A phenylalanine juts from a loop of the target, a PqqD family protein from Hyphomicrobiales, next to an acidic helix and a sheet with hydrophobic side chains on its face. The starting design is a 91-residue minibinder laid across this surface. All structures and binding changes described here are computational predictions, and none has been observed experimentally.

Target sequence: MSENEVNLSCCLELASKVTLKAMGESEGGVLLKLDSGEMYTVNDTTVAFLETLDGKTTLSDAVGRLHGIFDVDREILESDLTSIAGELLDQKLIRIA

Starting binder: RRRRRYWRRRRRRKGKKKKKKKARKSGGLPDEIQEEIDEFLDGALKMIKRMRKDRDDDDDDPFLNPGFPPDDEDFQKKLKRIRKKLEKASN

Backbone model:
């Protein structure tokens, strides 16, 4: 079941009992769901996105921050982040705050 | 289903390196077990780096990939211990 309510005004955060550990700059990382023991690997782009999530930062704000970090067209970045957020929501790795 | 491998990072000057390690985020975990989780995840990252070397770089680099570290008995024991402690801390 996908979250159809992702939009640029959403504030997002890691879901309860989900832990992110980054491997280092440009290396991606891992997510662990402690309730289930399920683990997910995430690439560098996703780690950078997850590091912006604090329940107060909108998806639009995250786009602006990542645009300052990554050399990519803003429109492409918006599309990719919306897609990434949708997948993370589908897996219950993040939640709308 | 073709995912972008990555966006190229803009070059940062050394004065912007405030974090030598990437910050981890946790979704409301009790403080007492966070350090154990951190150590566990350090071990997991070491395992993932070995797996990446074995797989070569031919694979796509998806932004999210469900991966269960497979057969490391020590890894699974540590995970069970952490989850037990979390259950106790939640009561």
């Amino acid at each position: 079941m996908s979250e159809n309510e992702v939009n640029l005004s959403c504030c997002l955060e890691l879901a309860s009992k989900v832990t992110l550990k980054a491997m280092g700059e440009s290396e991606g990382g891992v997510l662990l769901k402690l309730d289930s023991g399920e683990m997910y690997t995430v690439n560098d782009t996703t780690v950078a996105f997850l590091e912006t999530l604090d329940g107060k930062t909108t998806l639009s704000d995250a786009v602006g921050r990542l645009h300052g970090i990554f050399d990519v067209d803003r429109e492409i970045l918006e599309s990719d982040l919306t897609s990434i957020a949708g997948e993370l929501l589908d897996q219950k790795l993040i939640r709308i705050a | 289903r073709r995912r972008r491998r990555y966006w190229r990072r803009r070059r940062r000057r050394k004065g912007k390196k405030k974090k030598k390690k990437k910050a981890r985020k946790s979704g409301g975990l009790p403080d007492e077990i966070q350090e154990e989780i951190d150590e566990f995840l350090d071990g997991a990252l070491k395992m993932i780096k070995r797996m990446r070397k074995d797989r070569d770089d031919d694979d796509d680099d998806p932004f999210l990939n469900p991966g269960f570290p497979p057969d490391d008995e020590d890894f699974q024991k540590k995970l069970k211990r952490i989850r037990k402690k979390l259950e106790k801390a939640s009561n």

Each variant is compared with the template, the best design so far. Mutated residues are the binder's, and the residues they contact are the target's.

## Variant 1: the N-terminal loop

Arg4Asn, Arg8Asn and Ala23Phe alter loop residues: Arg4 grazes target Asn43, Arg8 bonds backbone to backbone with Asp71, and Ala23 has no lasting contact. The ranking is essentially unchanged. Asn8 keeps the bond, which needs no particular side chain, while Phe23 meets Lys21 without evident benefit.

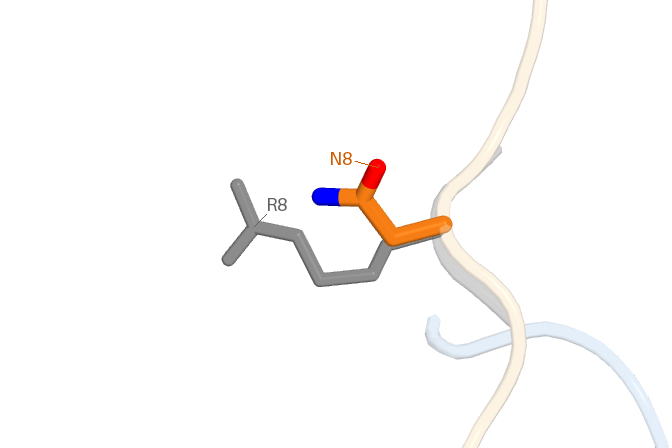
Arg8Asn has no target residue near enough to draw; close-ups show the old side chain in gray, the new in orange and target residues in blue. Here and below, any dashes link polar atoms that lie close in one sampled model; the text goes by what most predictions agree on, which may be fewer bonds.

## Variant 2: along the sheet

Ile37Phe and Asp42Arg replace first-helix residues that touch target Thr19 and Leu34 and pair with Lys21, respectively. Leu64Phe enlarges a loop residue lying against Tyr40, Glu87, Leu88 and Leu93. The variant ranks lower. The binder shifts, Phe37 moving to Leu32, Arg42 to Met23 and Phe64 toward Gln91. Added bulk and the lost salt bridge may both contribute.

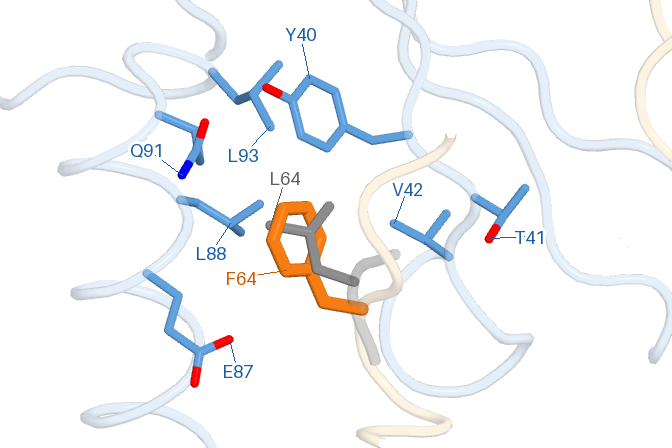
Leu64Phe near target Tyr40, Glu87, Leu88, Gln91 and Leu93.

## Variant 3: glutamates and a tyrosine

Lys49Glu reverses a charge that pairs with target Glu27 beside Met23. Arg4Glu and Phe68Tyr alter residues that only brush Asn43 and Met39. By the model, this variant is less likely to bind. It has no reliable placement, so repulsion between Glu49 and target Glu27 is only a plausible explanation.

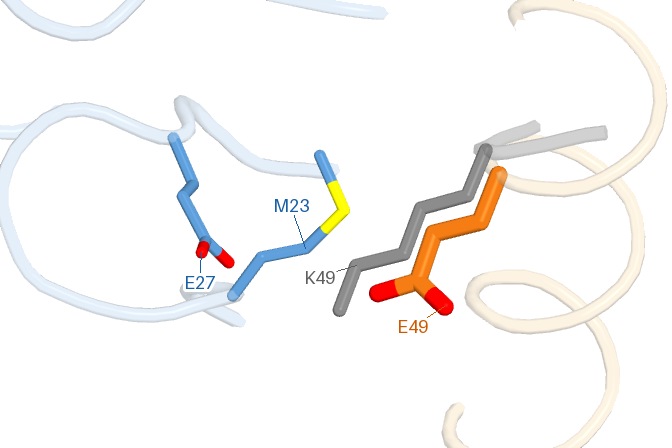
Lys49Glu beside target Met23 and Glu27.

## Variant 4: positions 49, 63 and 83

Lys49Leu removes that same charge. Phe63Asp replaces a ring resting on target Ile84 and Glu87, and Arg83Lys a hydrogen-bond donor to the Leu34 and Asp35 backbone. The prediction puts this variant behind. Again the model cannot settle on an arrangement. Losing the salt bridge could matter, as could placing a carboxylate near Glu87.

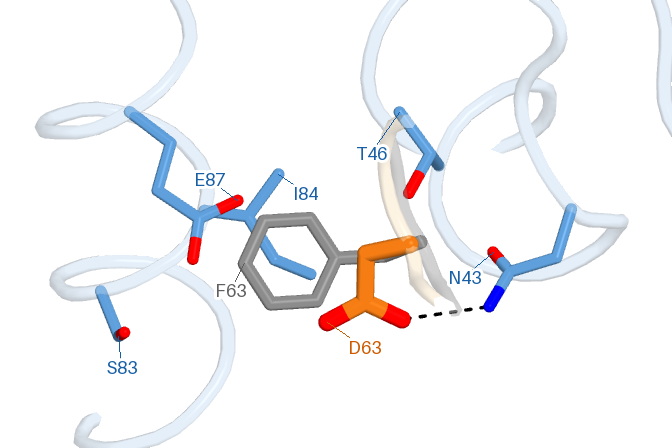
Phe63Asp with target Asn43, Thr46, Ile84 and Glu87.

## Variant 5: ring size and arginines

Trp7Tyr shrinks the ring in a pocket lined by target Thr45, Leu66, Phe70, Val72, Leu77, Asp80 and Leu81. Lys49Arg revisits the partner of Glu27, and Pro69Arg replaces a contact with Met39. This is a better predicted binder and becomes the template.

Tyr7 no longer reaches Leu66 or Leu81 but still hydrogen-bonds to Asp80. Arg49 keeps the salt bridge and bonds to the Met23 backbone, while Arg69 bonds to that of Ser36. These polar additions may explain the gain, though no mutation is isolated.

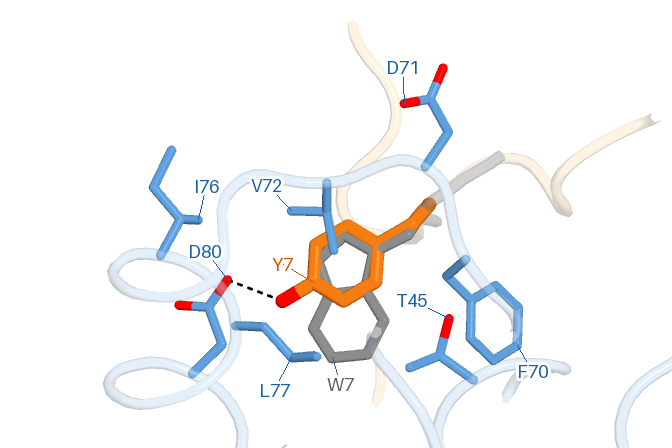
Trp7Tyr among target Thr45, Phe70, Val72, Leu77 and Asp80.

## Variant 6: conservative swaps

Arg13Lys changes a residue free of steady contacts, Ile37Val one touching target Thr19, and Leu64Ile one against Tyr40, Glu87 and Leu88. The model sees little difference. Val37 touches Thr19 and Leu34, and Ile64 lies on Tyr40 and Val42, suggesting that similar aliphatic shapes serve equally well.

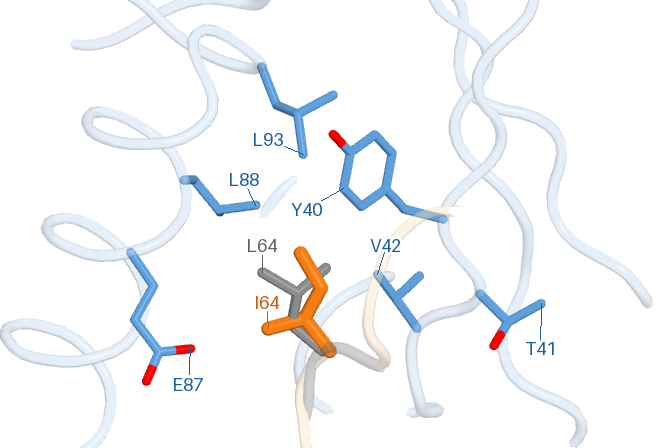
Leu64Ile with target Tyr40, Val42, Glu87 and Leu88.

## Variant 7: helix and central loop

Leu45Val shortens a side chain covering target Lys21, Met23 and Val30. Asp61Glu and Asn65Asp alter residues whose backbones bond to Asn43 and Thr41. The variant draws level with the template. Val45 loses Val30, but both backbone bonds survive, which probably explains the loop's tolerance.

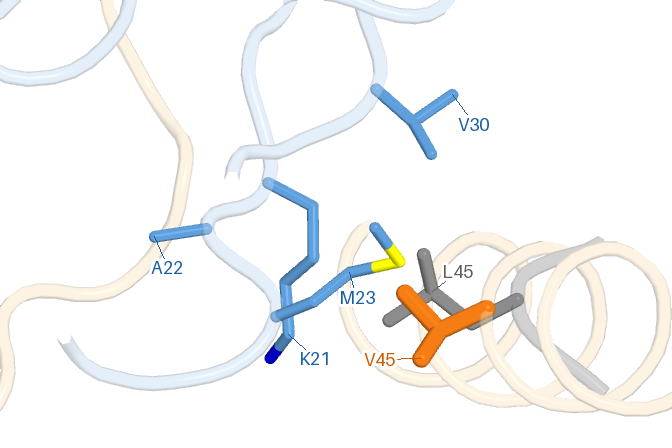
Leu45Val over target Lys21, Met23 and Val30.

## Variant 8: larger side chains

Leu45Tyr puts a ring at the same helix position. Gly67Leu adds bulk where glycine skims target Met39 and Tyr40, and Arg83Tyr replaces the donor to the Leu34 and Asp35 backbone. The modelled interface deteriorates.

Leu67 reaches Glu38 and Tyr40, but Tyr83 gives up the backbone bonds. Tyr45 leaves Lys21 and Val30 and bonds to Glu27, which loses its salt bridge to binder Arg49. The ring may be displacing a useful interaction.

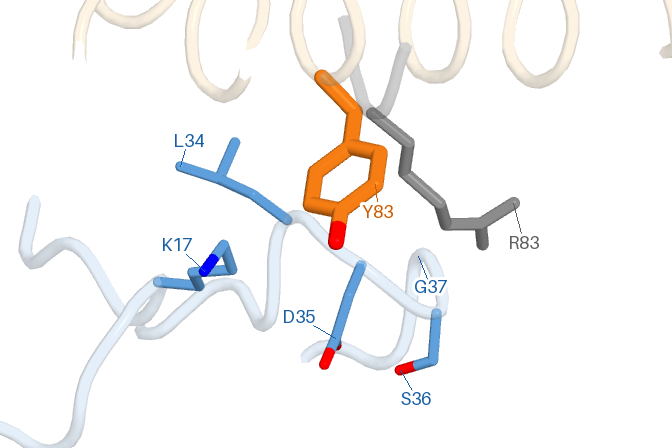
Arg83Tyr beside target Lys17, Leu34 and Asp35.

## Variant 9: positions 10, 40 and 62

Arg10Ile removes a side chain that pairs with target Asp71 and bonds to the His67 and Phe70 backbone. Phe40Thr replaces a ring on Leu32, and Pro62Gly a residue whose backbone bonds to Asn43. The ranking holds steady. Ile10 retains packing and a backbone bond to Ile69, and Gly62 still bonds to Asn43. Thr40 loses contact, but binder Phe75 reaches Leu32, perhaps compensating.

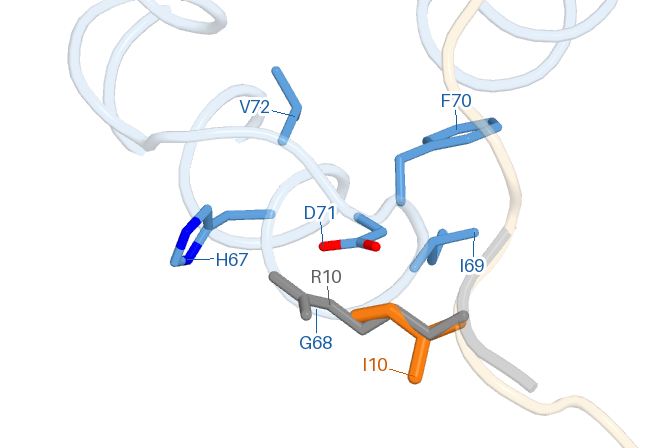
Arg10Ile along target Ile69, Phe70 and Asp71.

## Variant 10: histidines and a glutamine

Arg9His alters the partner of target Asp44, Lys21His a binder residue without steady contacts, and Leu41Gln one covering target Thr19, Lys21 and Leu32. Predicted binding is about the same. His9 hydrogen-bonds to Asp44. Gln41 bonds to Thr19 and seems long enough to preserve the other packing.

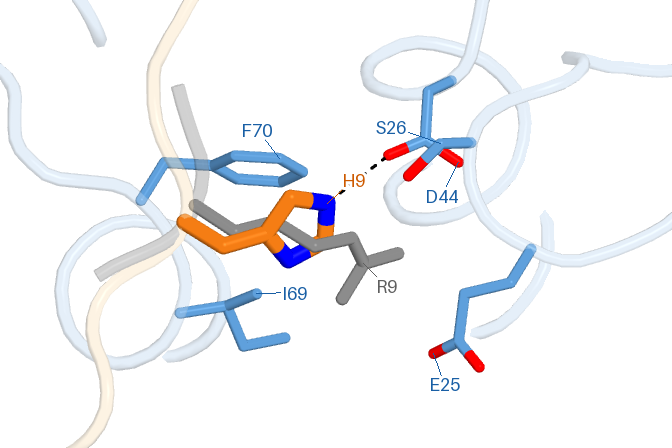
Arg9His near target Asp44, Ile69 and Phe70.

## Variant 11: the periphery

Lys18Glu reverses a charge paired with target Glu25, Ala23Pro stiffens a loop grazing Lys21, and Phe75Met replaces a ring on Met39. The variant comes out neither ahead nor behind. Glu18 and Pro23 make no steady contact and Met75 hardly reaches Met39, so the original contacts appear dispensable.

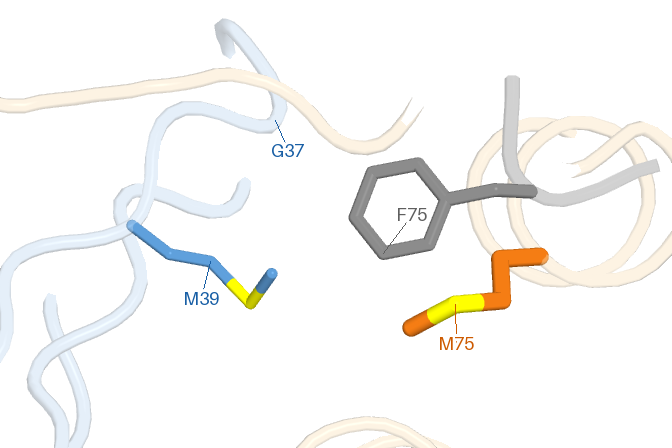
Phe75Met near target Gly37 and Met39.

## Variant 12: positions 10, 45 and 67

Arg10Tyr replaces the partner of target Asp71, Leu45Ile reshapes the contact with Lys21, Met23 and Val30, and Gly67Pro fills the position skimming Met39 and Tyr40. The variant ranks higher, and these mutations are carried forward.

Tyr10 lies on Phe70 and Asp71 and keeps the backbone bond to Ile69. Ile45 preserves leucine's contacts. Pro67 meets Glu38 and Tyr40, as Leu67 did, so any advantage there may come from stiffening the loop.

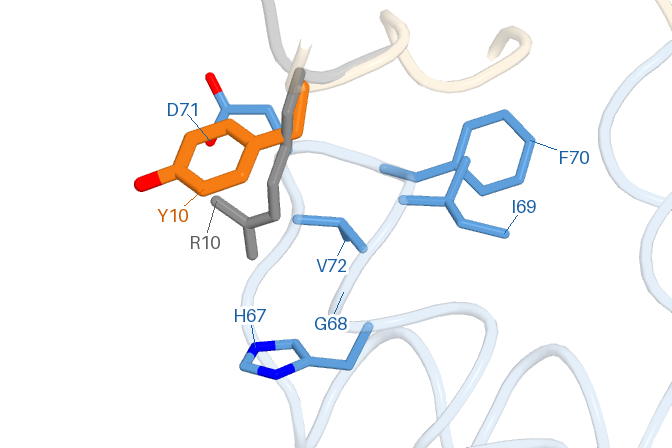
Arg10Tyr against target Ile69, Phe70 and Asp71.

## Variant 13: loop and second helix

Arg13Lys and Gly15Pro change residues with no steady contacts, while Arg83Gln alters the donor to the target backbone from Leu34 to Ser36. The prediction hardly moves. Gln83 retains the bonds to Leu34 and Asp35. The N-terminal loop appears to slide, bringing Lys13 onto Ile69, Phe70 and Asp71, and binder Tyr10 into the pocket by Leu77.

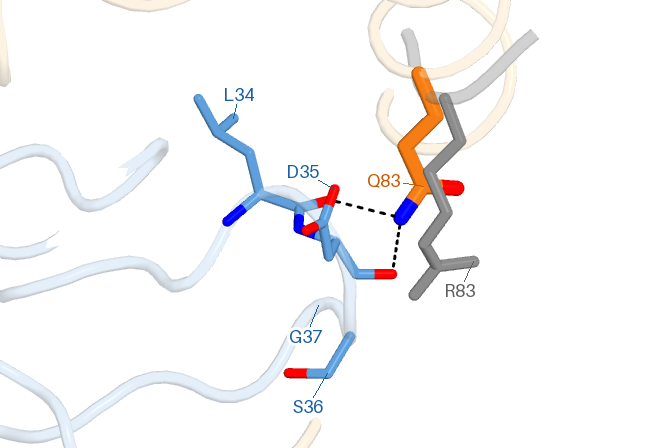
Arg83Gln with target Leu34, Asp35 and Ser36.

## Variant 14: positions 2, 65 and 83

Arg83Gln returns with Arg2Asn, at a position without steady contacts, and Asn65Pro, at one that hydrogen-bonds to target Thr41. The result is a poorer predicted binder. Pro65 merely rests on Thr41, and binder Pro62 and Phe63 lose their bonds to Asn43. Since Gln83 was tolerated before, proline is the likelier cause: it has no backbone NH to donate.

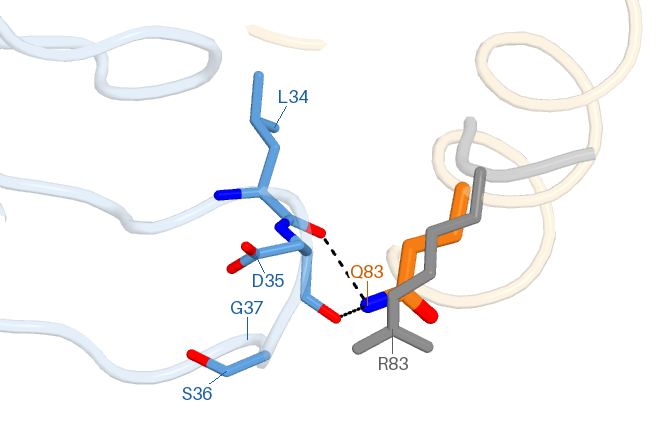
Arg83Gln beside the target loop from Leu34 to Gly37.

## Variant 15: the loop before the first helix

Arg4Phe removes a salt bridge with target Asp80. Arg24Val changes a residue brushing Thr19 and Leu20, and Gly27Asn one without steady contacts. The modelled interface improves, making this the new template.

Phe4 stays clear of the target, Val24 rests on Lys21, and Asn27 bonds to Glu13 and the Leu14 backbone. Binder Lys25 now pairs backbones with Leu20 and touches Glu51. This newly anchored stretch probably accounts for the gain.

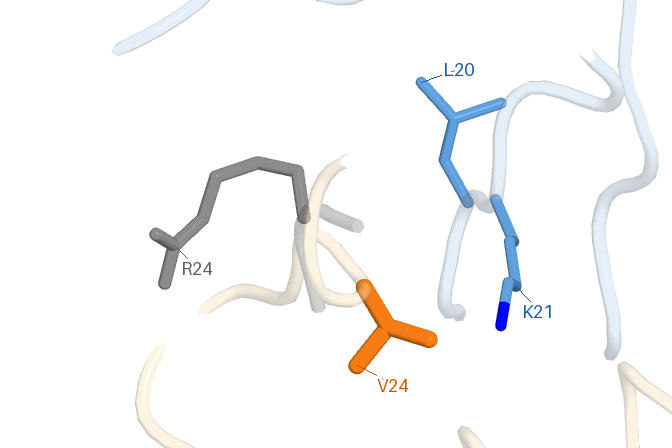
Arg24Val next to target Leu20 and Lys21.

## Variant 16: positions 5, 13 and 27

Asn27Leu replaces the residue bonded to target Glu13 and Leu14, and Arg5Tyr one with no steady contact. Arg13Lys recurs, but Arg13 now pairs with Asp71 and lies along Ile69 and Phe70. The variant falls far behind in the prediction.

Leu27 only grazes Ser16 and Lys17, and binder Val24 and Lys25 lose their hold on Lys21 and Leu20. Lys13 keeps its packing but lacks the salt bridge. Release of the anchored stretch seems the main cost, although Lys13 may contribute.

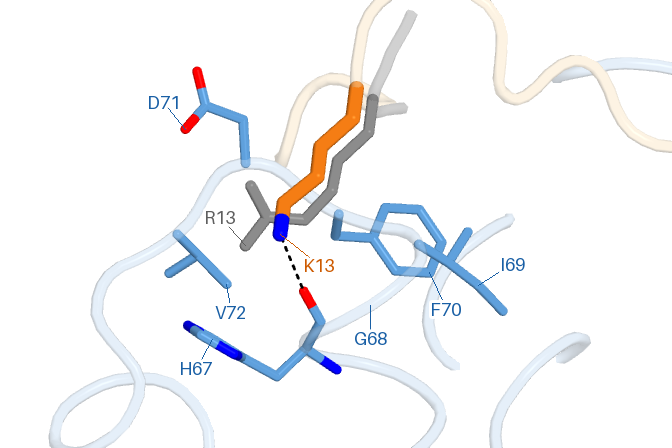
Arg13Lys along target His67, Ile69, Phe70 and Asp71.

## Variant 17: polarity on the first helix

Ile37Thr alters the contact with target Thr19, Ile45Arg the one with Lys21, Met23 and Val30, and Asp61Leu a residue whose backbone bonds to Asn43. The variant ranks alongside the template. Thr37 keeps its contact and Leu61 drifts from Asn43. Arg45 sits near the like charge of Lys21, perhaps offset by its bond to the Met23 backbone and a new salt bridge from binder Lys22 to Glu51.

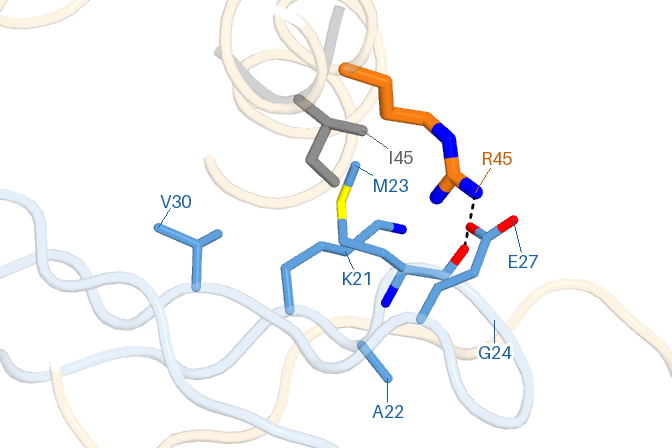
Ile45Arg among target Lys21, Met23, Glu27 and Val30.

## Variant 18: positions 25, 41 and 82

Lys25Gln changes a residue against target Leu14, Leu20 and Glu51. Leu41Ala truncates one covering Lys21, Val30 and Leu32, and Ile82Arg replaces a contact with Leu34. By the model, this variant is far less likely to bind.

Gln25 keeps the backbone bond to Leu20, but binder Asn27 loses Glu13. Ala41 reaches only Lys21, and Arg82 makes no steady contact. Uncovering the hydrophobic sheet is a likely cause, consistent with the longer Gln41 being tolerated.

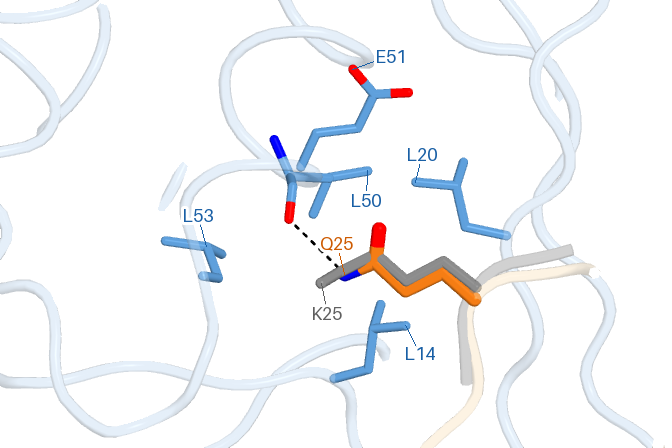
Lys25Gln with target Leu14, Leu20, Leu50, Glu51 and Leu53.

## What the target favors

The best design is variant 15, which also carries the mutations of variants 5 and 12. It ranks far above the start, with a confidently predicted interface.

Final binder: RRRFRYYRRYRRRKGKKKKKKKAVKSNGLPDEIQEEIDEFLDGAIKMIRRMRKDRDDDDDDPFLNPPFRPDDEDFQKKLKRIRKKLEKASN

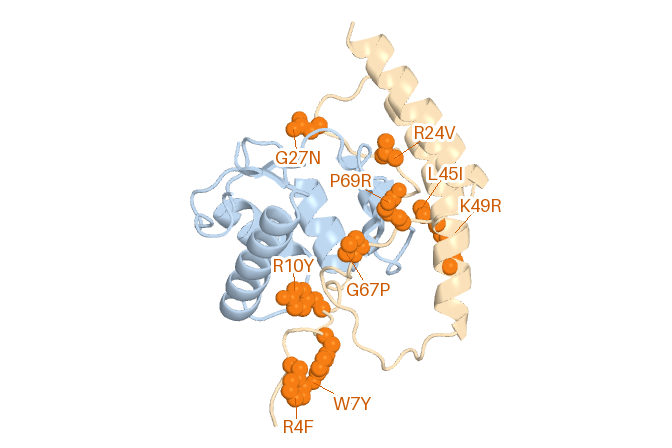
The final complex, with the target in pale blue, the binder in pale orange and side chains that differ from the start as orange spheres.

The predictions favor an aromatic hydrogen-bond donor in the pocket by target Phe70 and Asp80, finally supplied by binder Tyr10, with arginines nearby facing Asp44, Asp71 and Asp80. Across the sheet they favor medium aliphatic side chains at binder positions 41, 45, 64 and 82, with some tolerance for long polar ones at 41 and 45. Binder Phe63 covers target Ile84, and binder Asp38 and Asp42 pair with target Lys21.

At the edges, the favored binder has a positive charge at 49 for target Glu27, a polar residue at 27 for Glu13, and a donor at 83 for the Leu34 and Asp35 backbone. Its own backbone bonds to target Leu20, Thr41 and Asn43.

The predictions discourage proline at binder position 65, alanine at 41, leucine at 27, aspartate at 63, rings at 45 or 64, and loss of the positive charge at 49. Each was tried alongside other mutations, so these cautions remain inferences.